Designing a nanobody against a Lactobacillaceae lipoyl-binding domain

A phenylalanine on one of the target's strands sits at the center of this site, with a helical stretch to one side and further strands and loops to the other. The target is a lipoyl-binding domain-containing protein from Lactobacillaceae, and the binder is a nanobody. All structures and outcomes here are model predictions, and experiments might show something different.

Target sequence: MNEATYFWTKEIDGKTRVGLTKAGQDELGSIKFANLPSVGDQVTAGKTLMSVEAEKAVSDIDSPVSGKIVAVNPQLDNDFDALNGEAEADAWLVDVQPA

Starting nanobody: DVQLVESGGGLVQAGGSLRLSCAASGFTVGSSTMYWGRQAPGKGREWVSGIFKGTDRTAYASSVKGRFTISRDNAKNTLYLQMNNLKPEDTALYYCVKFRDFDDLQTSGGGGSLYWGQGTQVTVSS

Predicted structure:
Amino acid sequence: MNEATYFWTKEIDGKTRVGLTKAGQDELGSIKFANLPSVGDQVTAGKTLMSVEAEKAVSDIDSPVSGKIVAVNPQLDNDFDALNGEAEADAWLVDVQPA
Amino acid sequence: DVQLVESGGGLVQAGGSLRLSCAASGFTVGSSTMYWGRQAPGKGREWVSGIFKGTDRTAYASSVKGRFTISRDNAKNTLYLQMNNLKPEDTALYYCVKFRDFDDLQTSGGGGSLYWGQGTQVTVSS
């Protein structure tokens, strides 16, 4: 999953927050489990940010940006409903500090 | 080479218990995000329970919560699923799954790969 319409980005205190648009959420379907990145990981634009076990398929979510992971949405530790909820702002994945 | 070999399945009466094992090689189970899935005949696959890399945080499908326990033993490099109070609807082929490591994903092309075992059959008689 790497189409620009599936992601939103927002600058927060010099960091880039990456989240899923409603279209991105609908493309994944109901997420059951995920392989999350860790704080400190270096991610490259176009490479896999995380992998998800979803109702439709196992999908890779490719990063739209490069940088160091400085936060992971803490709700993804035990509740993926944030990525299938009504508010797009709650469907964020990571904060990335650009190089 | 990543390999996953499940064992511990069998025939059990409703209300019984089984412990499934997934012997892993080619990677360290403690540093990988892994899960158990199951597939009943003629049905789609169902995610059952997962364990996150680097921690002992676990997650469960609502249909098994309180009855099943996922765990791992890093010394034996083995993932476990303890299944208690088994029901006929738990009858399925159970398989373990490993996600690709993050570092591998950064150096190779996209396209997620899971590593799967062949599974072990669990049959719960009423």

Residues are numbered sequentially along each chain, not by an antibody scheme. The central phenylalanine is the target's Phe33, and the nanobody initially surrounds it with Thr33, Tyr35, Trp47, Phe52, Ala59 and Phe99. Every swap is made in the nanobody, and each mutant is compared with the parent, meaning the best design so far.

What does R57Y do in CDR2, where Arg57 forms a salt bridge with the target's Asp77? The mutant is expected to be a weaker binder, so the starting design remains the parent. Tyr57 lies against target residues Phe33, Asp77, Asn78, Asp79 and Phe80, but the salt bridge is gone. On this acidic patch, a positive charge seems to be worth more than broader packing.

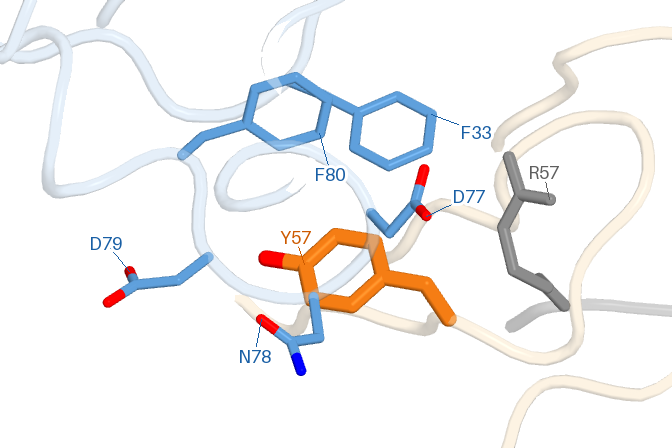
R57Y near the target's Phe33 and Asp77 to Phe80, with the old side chain in gray, the new one in orange and target residues in blue. The close-ups each come from a single predicted structure, whose polar contacts are dashed; the text counts only contacts that most of the models share.

How does A59Q fare, given that Ala59 in CDR2 touches only the target's Phe33? It comes out ahead in the prediction and becomes the parent. Gln59 keeps that contact, reaches the target's Asn78 and Phe80, and hydrogen-bonds to the backbone of Leu76, Asp77 and Asn78 in the helical stretch. The likely benefit is a side chain long enough to cross the gap, with an amide suited to the backbone groups there.

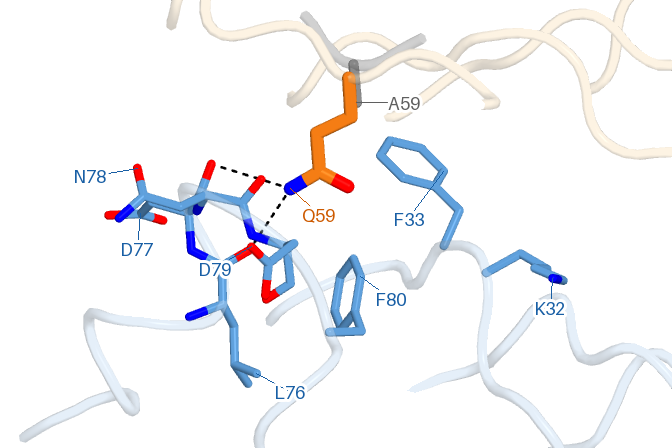
A59Q with the target's Phe33 and Leu76 to Phe80.

What follows from Y35F+L114A? Tyr35 in CDR1 packs against the target's Phe33 and Glu53 and hydrogen-bonds to the latter, while Leu114 in CDR3 rests on the target's Val58. The pair is computed to be favorable, and both swaps are carried forward. Phe35 keeps the packing without the hydrogen bond, and Ala114 only grazes Val58. The binder's Phe99 now reaches the target's Val52 and Val58, and its Lys53 bonds to the backbone of target Leu36, though Phe102 and Gln106 lose some contacts. Trimming may let the interface settle differently, but this mutant cannot show which swap is responsible.

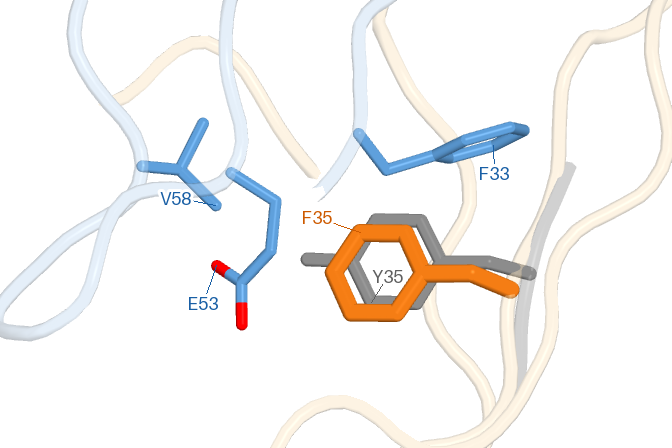
Y35F with the target's Phe33, Glu53 and Val58.

What happens with F35W+F99Y? Phe35 lies against the target's Phe33 and Glu53, and Phe99 in CDR3 covers target residues Phe33 to Asn35, Ser51, Val52 and Val58. The combination is predicted to be severely damaging and is dropped. No reliable bound arrangement emerges, so there are no new contacts to examine. Both swaps add bulk at the center, which suggests crowding from either or both.

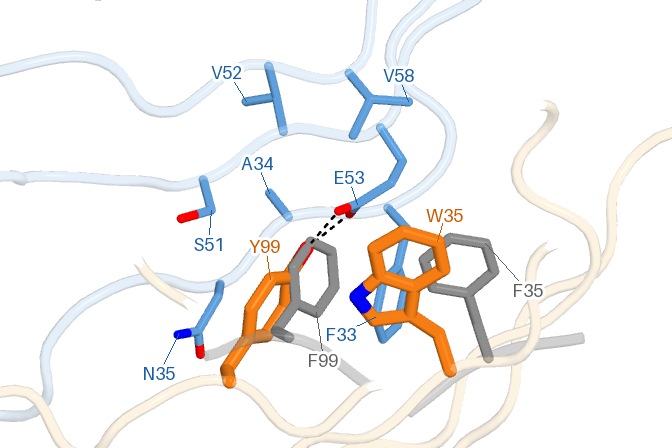
F35W+F99Y with the target's Phe33 to Asn35, Ser51 to Glu53 and Val58.

How does F35Y+G110D compare, when Phe35 packs against the target's Phe33 and Glu53 and Gly110 in CDR3 just brushes the target's Asp60? It comes out behind in the prediction, and the parent stays. Tyr35 regains its hydrogen bond to Glu53, Asp110 finds no lasting partner, and the binder's Lys53 loses its bond to target Leu36. The cost could lie in burying the hydroxyl, in bringing a negative charge near Asp60, or in losing a flexible glycine.

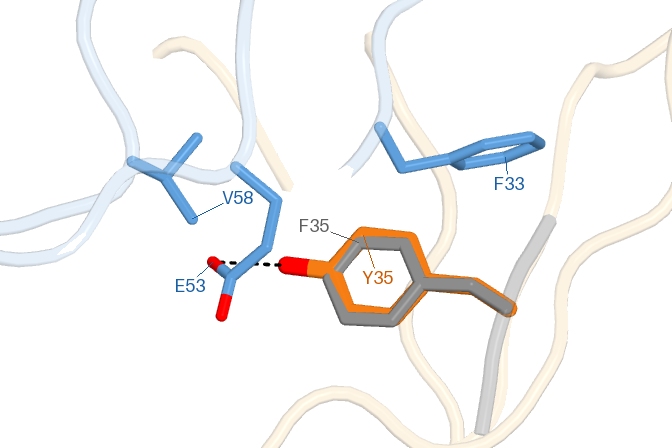
F35Y with the target's Phe33, Glu53 and Val58.

What is the effect of F52L+K53Q in CDR2? Phe52 contacts the target's Phe33, Leu36 and Phe80, and Lys53 hydrogen-bonds to the backbone of that same leucine. This mutant is expected to bind more weakly and is set aside. Gln53 preserves the bond, while Leu52 keeps Phe33 and Leu36 but falls short of Phe80. Poorer filling of this hydrophobic patch is a plausible cause, although removing a positive charge near an acidic target may also count.

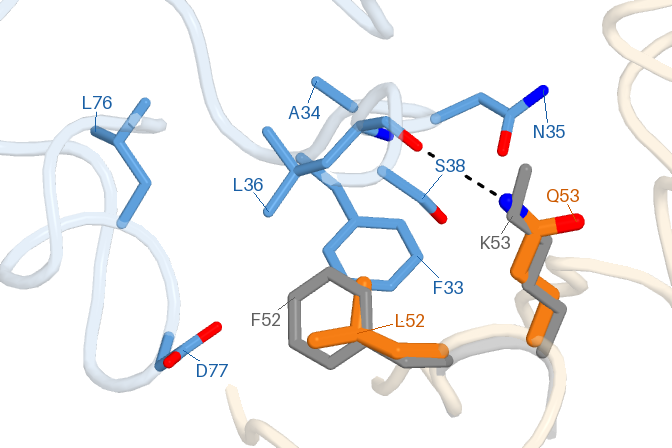
F52L+K53Q with the target's Phe33 to Leu36, Leu76 and Asp77.

Where does F99W+F102L lead in CDR3? Phe99 spans the target's strands from Phe33 to Val58, and Phe102 lies on the target's Asp41 and Val43. The pair is computed to be strongly unfavorable, leaving the parent in place. Trp99 loses target Phe33 and Ala34 and picks up Glu53, while Leu102 moves to target Asn35, Pro37, Leu49 and Met50. The binder's Arg45 and Phe52 also give up contacts, so the disturbance appears to spread across the interface.

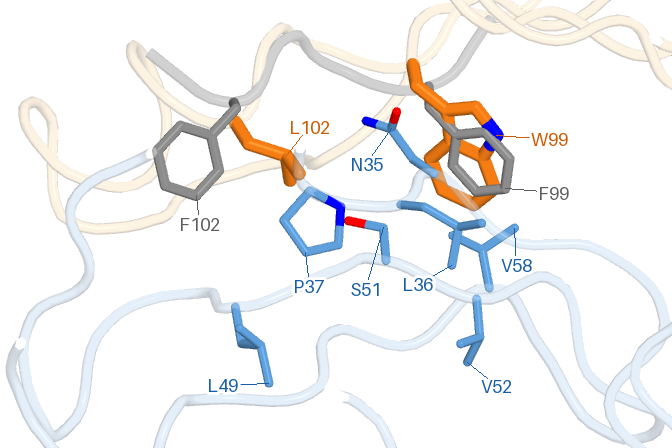
F99W+F102L with the target's Asn35 to Pro37, Leu49, Ser51, Val52 and Val58.

And what of F102L alone, replacing the ring that rests on the target's Asp41 and Val43? This mutant is expected to be a stronger binder and takes over as the parent. Leu102 settles against the target's Asn35, Pro37 and Met50, where a smaller, branched side chain probably fits better than a ring. That points to Trp99 as the main problem in the previous mutant.

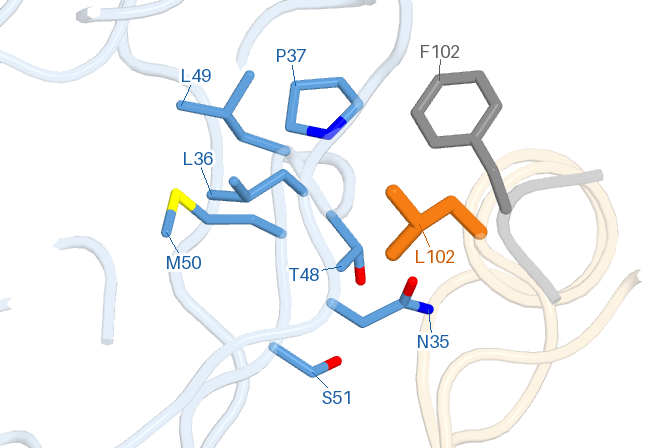
F102L with the target's Asn35 to Pro37 and Thr48 to Ser51.

What does F52R bring to the position where Phe52 meets the target's Phe33, Leu36 and Phe80? The swap is predicted to be damaging and is not kept. Arg52 forms a salt bridge with the target's Asp77 and still touches Phe33 and Leu36, but both it and the binder's Gln59 lose Phe80. Leucine at position 52 also missed Phe80, so an aromatic ring seems the better match for this patch.

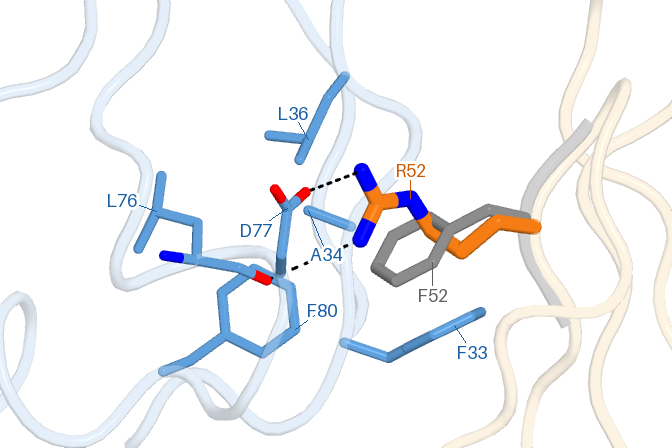
F52R with the target's Phe33, Leu36, Asp77 and Phe80.

How does the present parent respond to Q59A, given that Gln59 packs against the target's Phe33, Asn78 and Phe80 and bonds to the helical backbone? The reversal comes out behind in the prediction, so glutamine stays. Ala59 touches only Phe33. Losing the links to the helical stretch is the likely cost, mirroring the earlier gain.

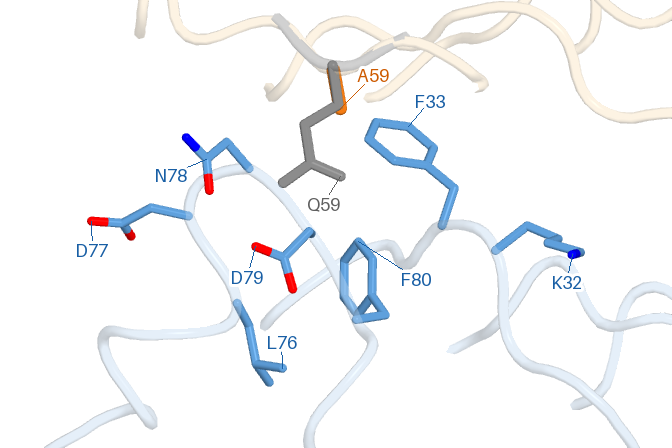
Q59A with the target's Phe33 and Leu76 to Phe80.

What about Q59A+L102F, with Gln59 bonded to the target's helical stretch and Leu102 against its Asn35, Pro37 and Met50? A much weaker binder is expected, and neither swap is kept. Ala59 is left with target Phe33 and Phe102 with target Asp41. The drop exceeds that of Q59A alone, suggesting that the two positions each contribute, on opposite sides of the site.

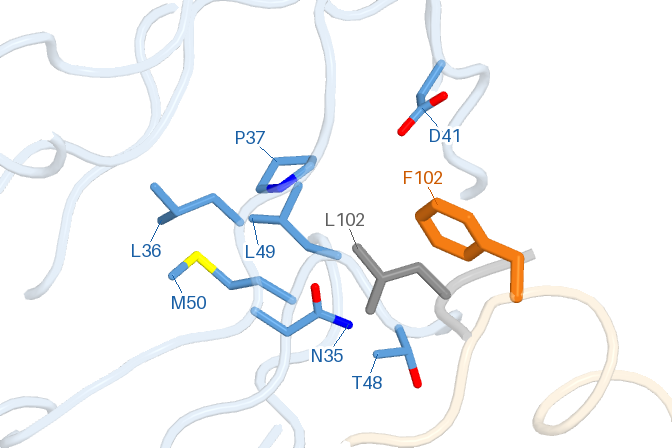
L102F with the target's Asn35 to Pro37, Asp41 and Thr48 to Met50.

What comes of F35V+G111K? Phe35 sits against the target's Phe33 and Glu53, while Gly111 in CDR3 has no consistent contact with the target. The prediction puts this mutant far behind the parent, and it is discarded. It yields no trustworthy model of the complex. Valine may leave a hollow beside Phe33, or lysine may disturb the glycine-rich loop, and the two effects cannot be separated.

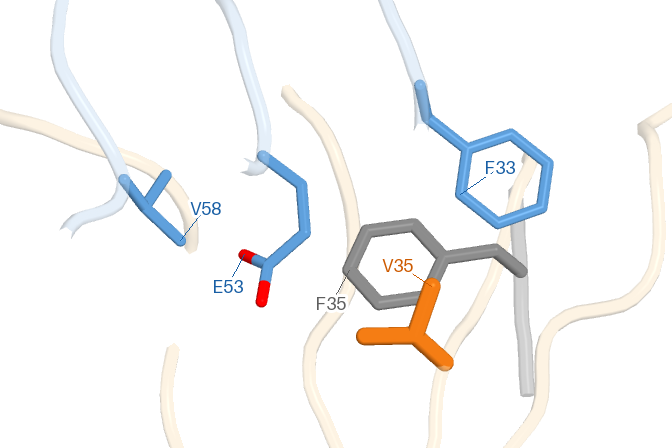
F35V with the target's Phe33, Glu53 and Val58.

How does S113A play out in CDR3, where Ser113 hydrogen-bonds to the target's Asp60? It is predicted to be tolerated, with essentially no change, and the parent keeps its serine. Ala113 makes only glancing contact with target Ser51 and Val58 to Asp60. The lost bond apparently adds little, perhaps because water can serve Asp60 just as well.

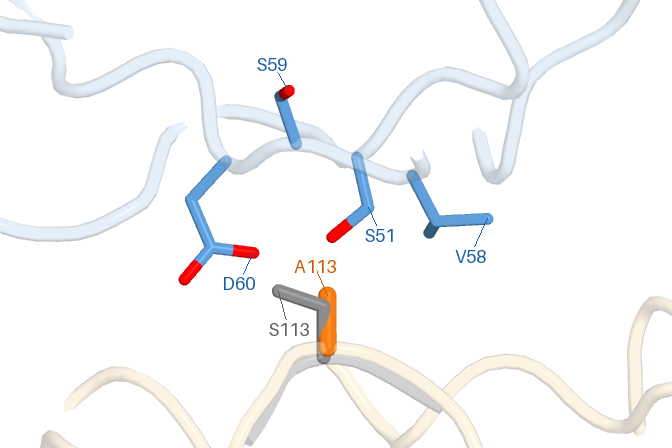
S113A with the target's Ser51, Val58, Ser59 and Asp60.

What does I51M+L102Y change? Ile51 in CDR2 hardly reaches the target's Phe33, and Leu102 contacts the target's Asn35, Pro37 and Met50. The pair is computed to be unfavorable and goes no further. Met51 stays just as distant, while Tyr102 shifts to target Asp41, Val43 and Leu49 and bonds to the backbone of Gln42. Like phenylalanine, it misses the spot leucine occupies, which may explain the result, though a cost from Met51 cannot be excluded.

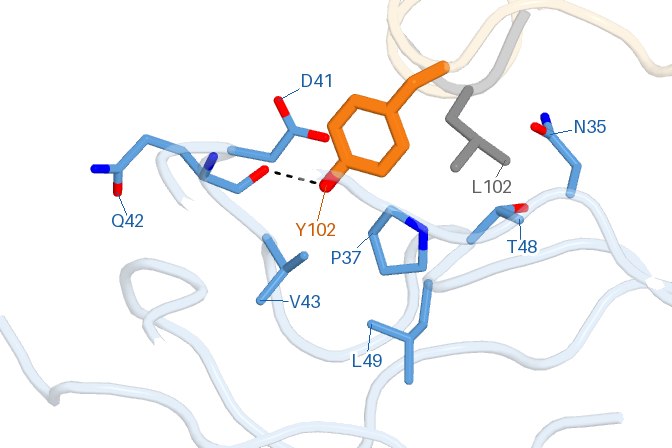
L102Y with the target's Asn35, Pro37, Asp41 to Val43 and Leu49.

What difference does R100K make in CDR3, where Arg100 hydrogen-bonds through its backbone to the target's Asn35? The mutant comes out about level in the prediction, so the parent is unchanged. Lys100 keeps both the charge and the backbone bond, which probably explains the tolerance. The binder's Lys53 loses its bond to target Leu36 at no evident cost.

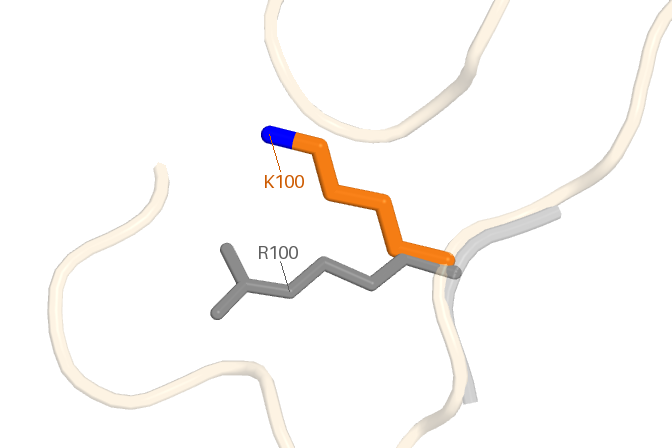
R100K, with no target residue close enough to be drawn.

How does F35Y+Q59A turn out, with Phe35 against the target's Phe33 and Glu53 and Gln59 tied to the helical stretch? It is predicted to be highly damaging, and the parent stands. Tyr35 bonds to Glu53 again, but Ala59 loses the helical contacts and scarcely touches Phe33. Since Q59A alone costs less, the tyrosine hydroxyl seems a liability despite its hydrogen bond, perhaps because burying it costs more than the bond repays.

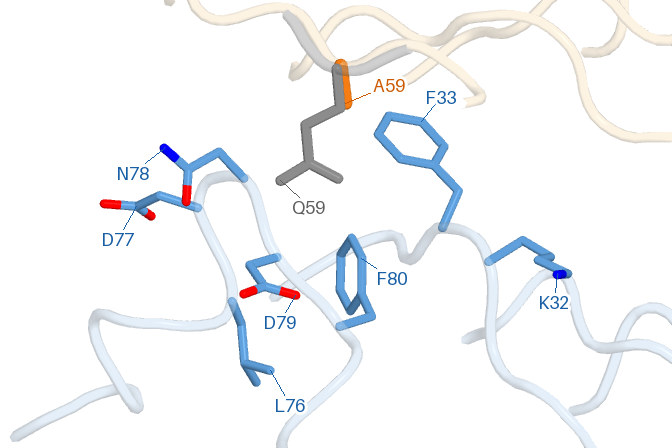
Q59A with the target's Phe33 and Leu76 to Phe80.

The best design overall carries Y35F+A59Q+F102L+L114A. It is expected to be a much stronger binder than the starting nanobody, and its interface is modelled with confidence.

Final nanobody: DVQLVESGGGLVQAGGSLRLSCAASGFTVGSSTMFWGRQAPGKGREWVSGIFKGTDRTQYASSVKGRFTISRDNAKNTLYLQMNNLKPEDTALYYCVKFRDLDDLQTSGGGGSAYWGQGTQVTVSS

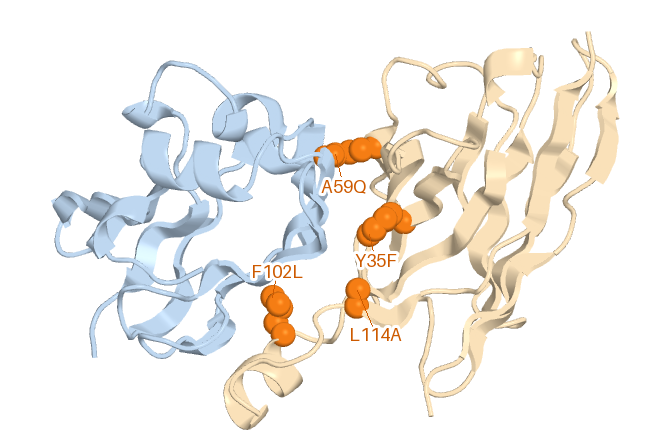
The final complex, with the target in pale blue, the binder in pale orange and the side chains that differ from the start as orange spheres.

The predictions favor a snug aromatic cluster around the target's Phe33, with phenylalanine at binder positions 35, 52 and 99 alongside the untested Trp47. Toward the target's helical stretch, they favor glutamine at 59 for backbone hydrogen bonds and arginine at 57 near Asp77. On the other side, they favor leucine at 102 against the target's Asn35, Pro37 and Met50. Binder Thr33 and Arg45 supply polar links to target Asn35 and Glu53, though neither was varied. Alanine at 114 accompanies a gain without being tested alone, and positions 100 and 113 accept conservative swaps. The predictions argue against enlarging the rings at 35 and 99, shrinking 35 or 59, and placing a ring at 102, although some of that evidence comes from paired swaps. They also discourage trading a good hydrophobic fit for an extra hydrogen bond or salt bridge.